The starting design is a helical minibinder of 87 residues, set against an AMP-dependent synthetase/ligase domain-containing protein from Streptosporangiaceae.

Target sequence: MRALAAAVRKISPGRSDRIALLCPGTMRSHHIRHAILAAGAEAVQVSPLMSVDEIMRLLLDSGAVVMLCHRDMITLGSQAARMAGIRLFTIGPPSSAPGSDGRLEDLAEALVATAKG

Starting design: SEEKKSIIKMIDEFIEKLEKEEKSIKALSKEAFKEYKKLIKRLKKEVKKFKKAEGEEAFRILEIILDLFDEIERVKIKAILEARRRQ

This is the structural model for those sequences.
Amino acid sequence: MRALAAAVRKISPGRSDRIALLCPGTMRSHHIRHAILAAGAEAVQVSPLMSVDEIMRLLLDSGAVVMLCHRDMITLGSQAARMAGIRLFTIGPPSSAPGSDGRLEDLAEALVATAKG
Amino acid sequence: SEEKKSIIKMIDEFIEKLEKEEKSIKALSKEAFKEYKKLIKRLKKEVKKFKKAEGEEAFRILEIILDLFDEIERVKIKAILEARRRQ
Repeated sequence: MRALAAAVRKISPGRSDRIALLCPGTMRSHHIRHAILAAGAEAVQVSPLMSVDEIMRLLLDSGAVVMLCHRDMITLGSQAARMAGIRLFTIGPPSSAPGSDGRLEDLAEALVATAKG
Repeated sequence: SEEKKSIIKMIDEFIEKLEKEEKSIKALSKEAFKEYKKLIKRLKKEVKKFKKAEGEEAFRILEIILDLFDEIERVKIKAILEARRRQ
């Protein structure tokens, strides 16, 4: 989806940036991974079964610059992202998710509205 | 539409993968297995609606389908993590 890829580029404008993806549903994960690739970035798949420490180590070892985290995983993702010193944006249905810099889909909608306006 | 047909094929493939995991979920937790099967049944019902829908209705149903995939996987994740604590 072009709007999601544009949102990814705005969040992580560096060429070949690594973006961590923590999402329980395989279909949504596939969709977001395609948006990351379309943005020219690389996806670092994060398993929901990993501990906070395991995720933090993966983030540091991969050099991920930001995490896209499903709202249902926010406790796990926000803790790991904070420990690794990177920003976190949510994906999936809207919610009041503390510990995030916003929702990827909302940013994508805002970018479409700005381009038309 | 061609995009809708491609999406349906992908949905069917993901459901197949979920169904292959049913026995392993049952081995972890009888309660999780019951919820897992209930959600897959709901997912299949939404897929039937999606196949017949068009425009905005199809988009709304697709959002529900994505959410159901998320919830089904969370049932599995919870069951796995709980089983690990019991070891």

On binder helix 1, M10, I11 and F14 meet a target helix at T26, M27 and H30. Binder helix 3 runs from target M27 and R28 across loops bearing P24, D72, M73, P48 and L49. Midway along it, D70 forms a salt bridge with target R28 and hydrogen bonds to target H70 and the G25 backbone. All structures and outcomes here come from computation, with no experimental measurement.

## Step 1

The binder takes F14V, L66I and I77V. F14 lies against target T26, M27 and H30, L66 against M27 and R28, and I77 against P24, P48 and L49. The result is a large predicted loss, with no reliable placement of the binder. Trimming or reshaping several hydrophobic contacts together may leave too poor a fit.

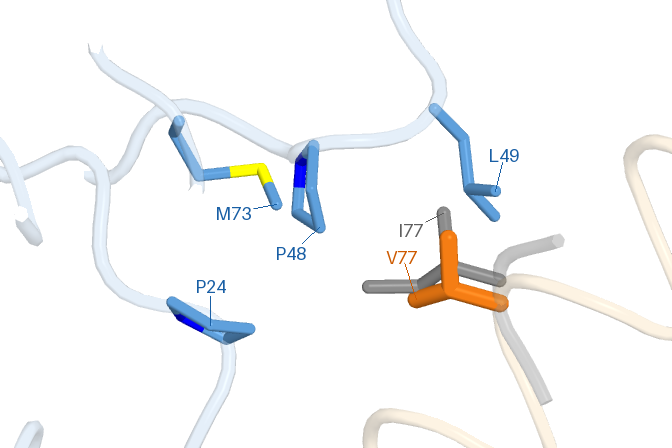
I77V near target P24, P48, L49 and M73, with the old side chain gray, the new one orange and the target blue. The close-ups each come from a single predicted structure, whose polar contacts are dashed; some don't hold up in repeat predictions, and the text doesn't count them.

## Step 2

F14Y adds a hydroxyl to the ring facing target T26, M27 and H30, while D67E lengthens an acid paired with target R28. The variant comes out behind in the prediction. Y14 keeps the same neighbors, but E67 leaves R28 for target P93, and binder D70 loses touch with target P24. Glutamate may be too long here.

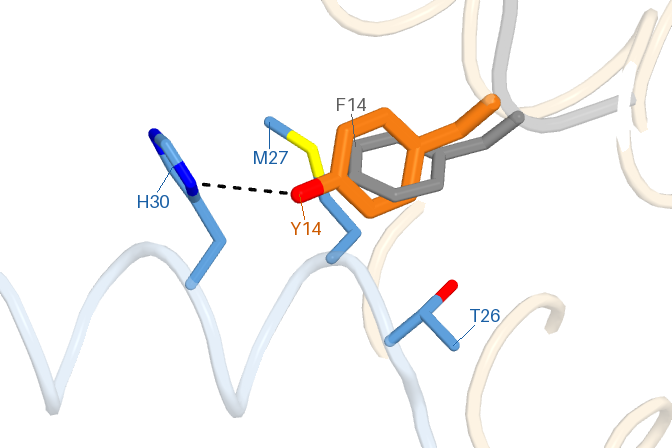
F14Y beside target T26, M27 and H30.

## Step 3

M10E, I11M and D67N replace residues touching target H30, M27 and R28, respectively. Together they are predicted to boost binding, and become part of the best design so far. E10 hydrogen bonds to target H31, M11 stays on M27, and N67 hydrogen bonds to R28, though D70 slips off P24. The new H31 bond may help, but its share cannot be separated.

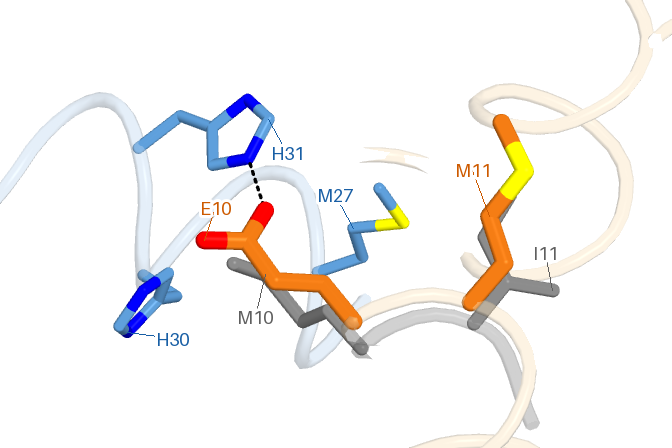
M10E and I11M with target M27, H30 and H31.

## Step 4

Next come E10K, F69L and R74H. E10 bonds to target H31, F69 rests on M27, and R74 lies along P24, D72 and M73, forming a salt bridge with D72. This set falls far behind in the prediction. L69 contacts target T26 and M27, but K10 only grazes M27 and H74 only grazes D72 and M73. Those weakened contacts probably account for the loss.

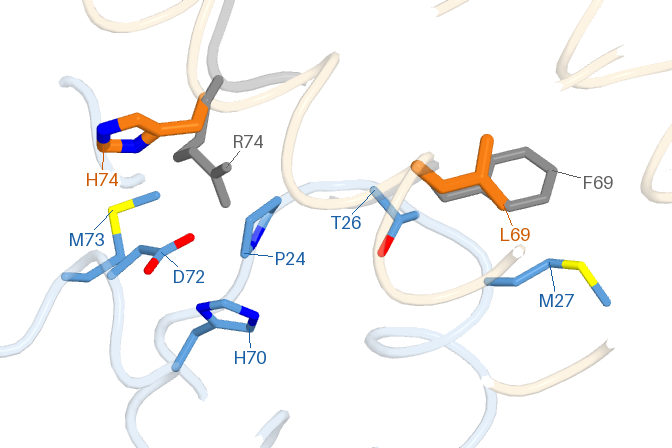
R74H and F69L among target P24, T26, M27, H70, D72 and M73.

## Step 5

I7L, F14E and F69L alter residues around target M27: I7 brushes it, F69 rests on it, and F14 also covers target T26 and H30. There is a predicted gain, and all three carry forward. E14 hydrogen bonds to T26, L69 holds M27, and L7 brushes M27 and H31. Binder E10 now reaches M27, and D70 regains P24. Replacing the aromatic rings may let the binder seat more closely.

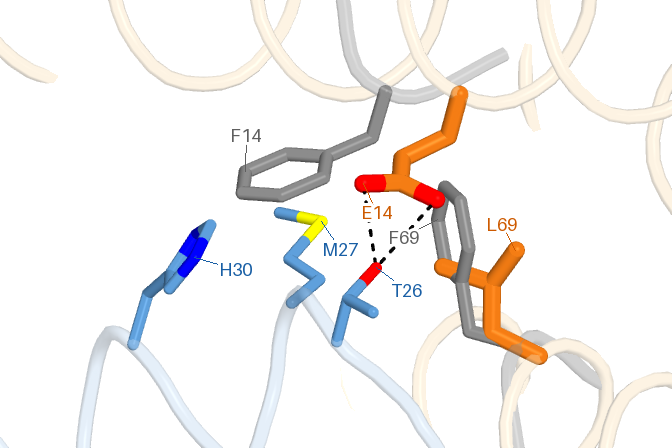
F14E and F69L beside target T26, M27 and H30.

## Step 6

L18F, K23P and A27S change binder residues with no persistent target contact. The prediction is about level, and none is kept. The new residues also stay clear, while binder K17 replaces E14 in bonding to target T26 and L7 settles on M27. These shifts may offset each other.

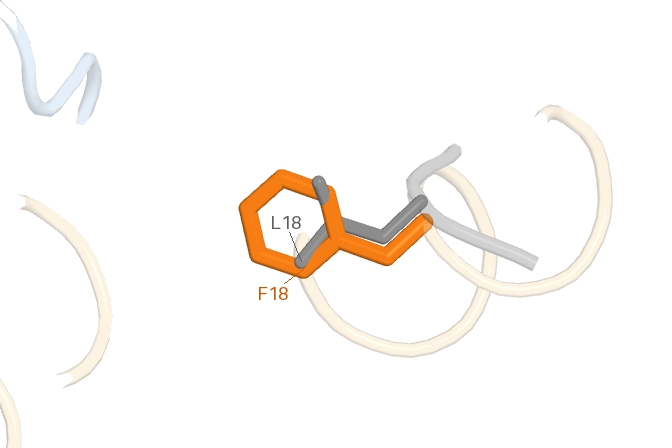
L18F, with no target residue close enough to draw.

## Step 7

M11L and L66K replace side chains lying on target M27, with L66 also meeting R28. The pair is predicted to diminish binding. L11 retains M27, but K66 makes no lasting contact. A positive charge probably suits neither the nonpolar methionine nor the neighboring arginine.

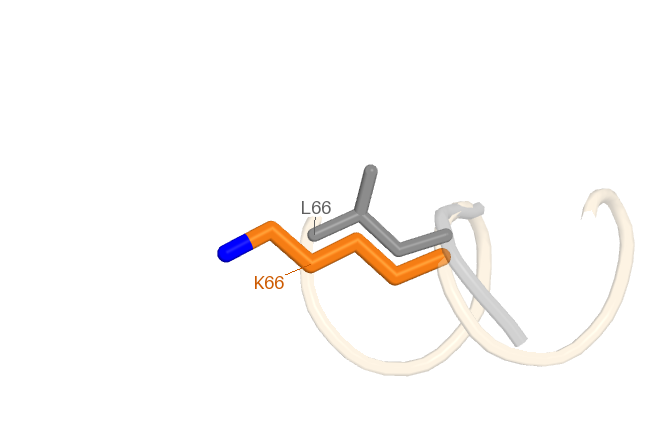
L66K, with the old binder laid onto the new pose and no target residue close enough to draw.

## Step 8

The substitutions are E14L, L66I and R84Y. E14 bonds to target T26, L66 covers M27 and R28, and R84 skims L49. A large predicted loss follows. The binder sits differently, with I66 on target R28 and H31, L14 only brushing M27, and Y84 out of contact. Isoleucine at 66, also present in step 1, may fit M27 poorly because it branches near the backbone.

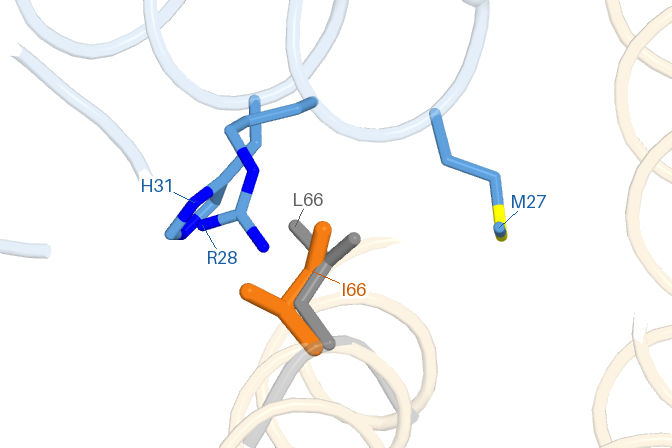
L66I with target M27, R28 and H31, the old binder laid onto the new pose.

## Step 9

E63D shortens an acid paired with target R28, R74K alters the residue spanning P24, D72 and M73, and R84Y replaces a light contact with L49. The variant comes out far behind in the prediction and has no dependable pose. Charges are preserved at 63 and 74, so reach and shape may matter, though no contacts are available to show it.

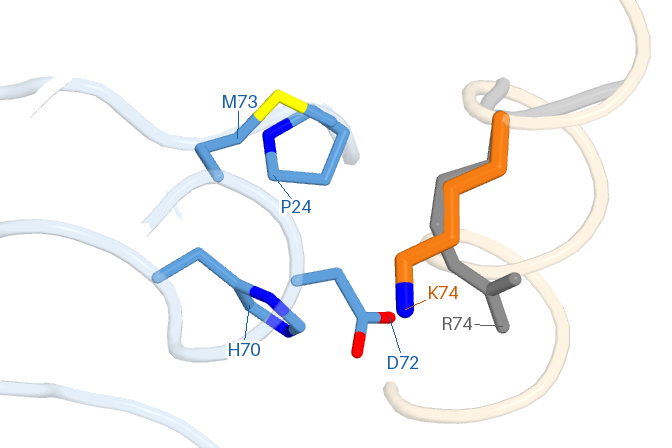
R74K near target P24, H70, D72 and M73, the variant laid onto the earlier design's pose.

## Step 10

K17N and L62V change residues that skim target T26 and M27, respectively, and E63Q neutralizes a partner of target R28. Predicted binding diminishes greatly. None of the new residues holds the target, E10 leaves M27, and D70 loses P24 and the G25 backbone. The missing salt bridge may loosen the surrounding interface.

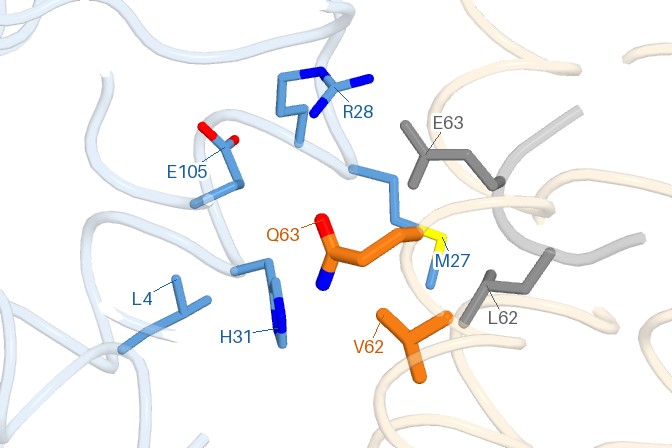
E63Q and L62V with target L4, M27, R28, H31 and E105.

## Step 11

F59A removes a ring with no stable target contact, and L62F enlarges a residue just touching target M27. The prediction hardly moves, so neither is adopted. A59 stays clear and F62 rests against M27. More contact there brings no evident net benefit in this pairing.

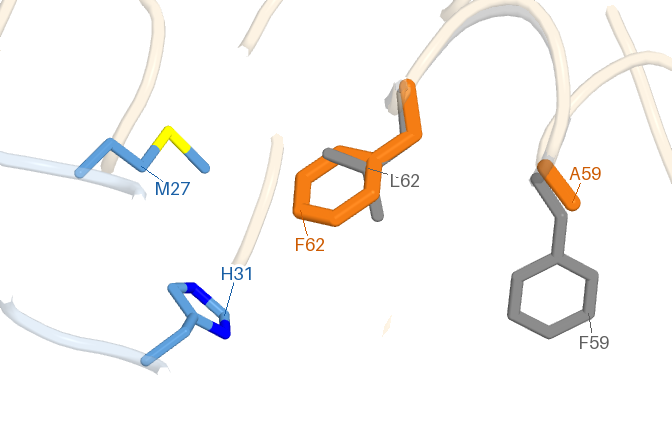
L62F and F59A near target M27 and H31.

## Step 12

This step combines E10Q, D70S and I80M. E10 touches target M27 and H31, D70 engages P24, G25, R28 and H70, and I80 lies on L49. The predicted loss is large, and the binder cannot be placed with confidence. Serine lacks aspartate's charge and reach, making D70S a plausible but unisolated cause.

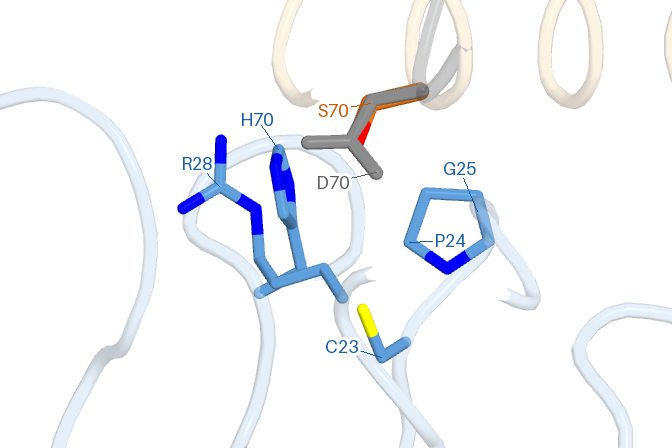
D70S near target C23, P24, G25, R28 and H70, the variant laid onto the earlier design's pose.

## Step 13

L62A shrinks a residue grazing target M27, while L81I and R84I change a firm and a faint contact with target L49. The design comes out behind in the prediction. I81 keeps L49, but A62 and I84 make no regular contact. Binder E63 also loses target R28, and D70 loses P24, which may explain the decline.

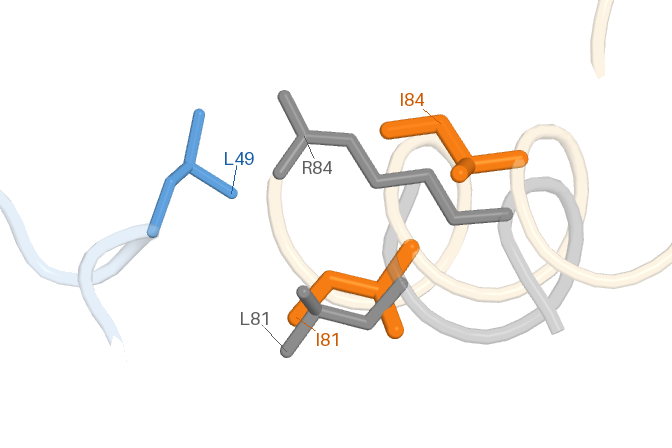
L81I and R84I beside target L49.

## Step 14

L7F, E10A and N67E are made together. L7 skims target M27 and H31, E10 touches M27 and bonds to H31, and N67 bonds to R28. They are predicted to diminish binding sharply. F7 and A10 contact M27, while E67 turns to target R71 and P93. Its salt bridge with R71 apparently cannot make up for the lost H31 and R28 bonds.

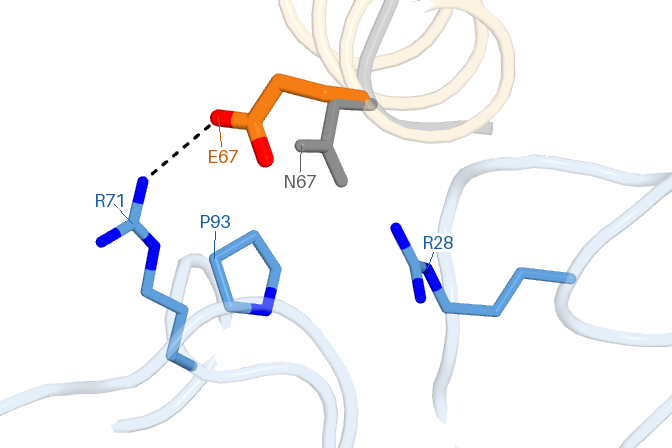
N67E among target R28, R71 and P93.

## Step 15

E10R reverses the charge beside target M27 and H31, I77E puts an acid where isoleucine meets P24, P48 and L49, and R84Y changes the residue skimming L49. The outcome is a large predicted loss. R10 meets target M27 and H30, while E77 and Y84 make no sustained contact. The binder shifts, gaining contacts with target M1, H31 and K116 but losing its hold on P24 and G25. The nonpolar patch probably disfavors a charge at 77.

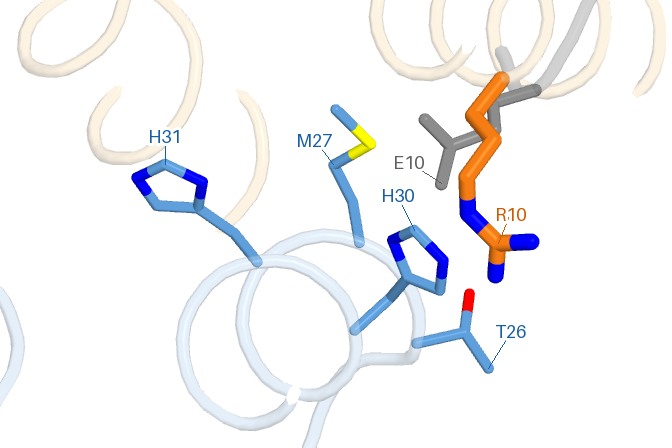
E10R with target T26, M27, H30 and H31.

## Step 16

E54S changes a binder loop residue that does not engage the target, and R74L replaces the arginine lying along target P24, D72 and M73. The pair comes out ahead in the prediction and is kept. L74 contacts the same residues without the D72 salt bridge, S54 stays clear, and E14 trades its T26 hydrogen bond for packing. Leucine's fit against proline and methionine is the likelier explanation, although neither substitution is tested alone.

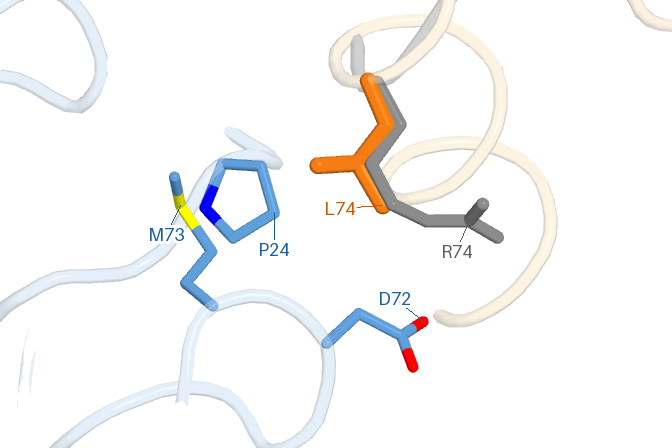
R74L against target P24, D72 and M73.

## Step 17

E10A, E63D and L74E replace residues contacting target M27 and H31, R28, and the P24, D72 and M73 patch, respectively. The variant lands far behind in the prediction. A10 merely grazes M27, D63 loses R28, and E74 gives up M73 while placing its negative charge near D72. Lost contacts and repulsion probably outweigh the restored bond from binder E14 to target T26.

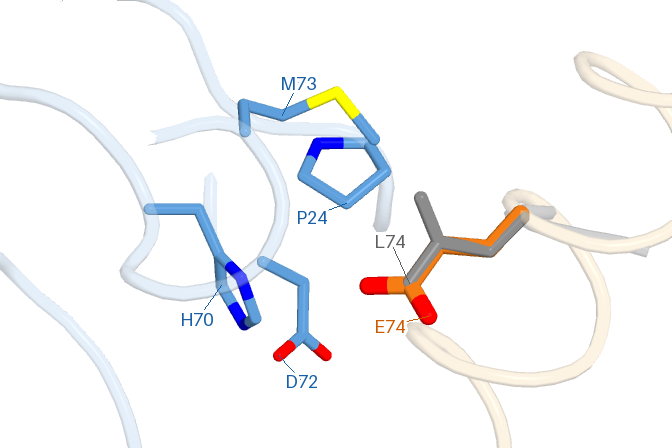
L74E near target P24, H70, D72 and M73.

## What the target wants

The best design overall comes from step 16 and carries I7L, M10E, I11M, F14E, E54S, D67N, F69L and R74L. It is far ahead of the start in the prediction, with a confidently modelled interface.

Final design: SEEKKSLIKEMDEEIEKLEKEEKSIKALSKEAFKEYKKLIKRLKKEVKKFKKASGEEAFRILEIILNLLDEIELVKIKAILEARRRQ

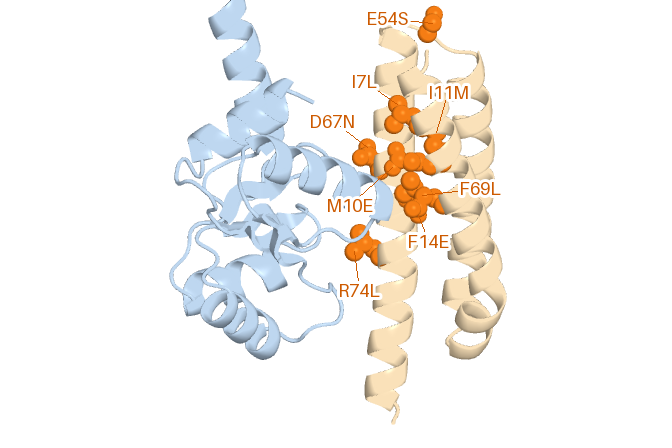
The final complex, with the target pale blue, the binder pale orange and side chains that differ from the start as orange spheres.

The predictions favor nonpolar binder residues M11, L66 and L69 around target M27, with E10 bonding to target H31 and E14 and K17 beside target T26. Target R28 is best served by binder E63, N67 and D70, the last also bonding to target H70 and the G25 backbone. Farther along, they favor leucine at binder position 74 against target P24 and M73, and hydrophobic I77, I80 and L81 over the target's P48 and L49 loop.

Because substitutions are always combined, the cautions are inferences. The predictions disfavor giving up E10 or D70, shortening or neutralizing E63, and using glutamate at 67. They also argue against isoleucine or lysine at 66, histidine, lysine or glutamate at 74, and a smaller or charged side chain at 77.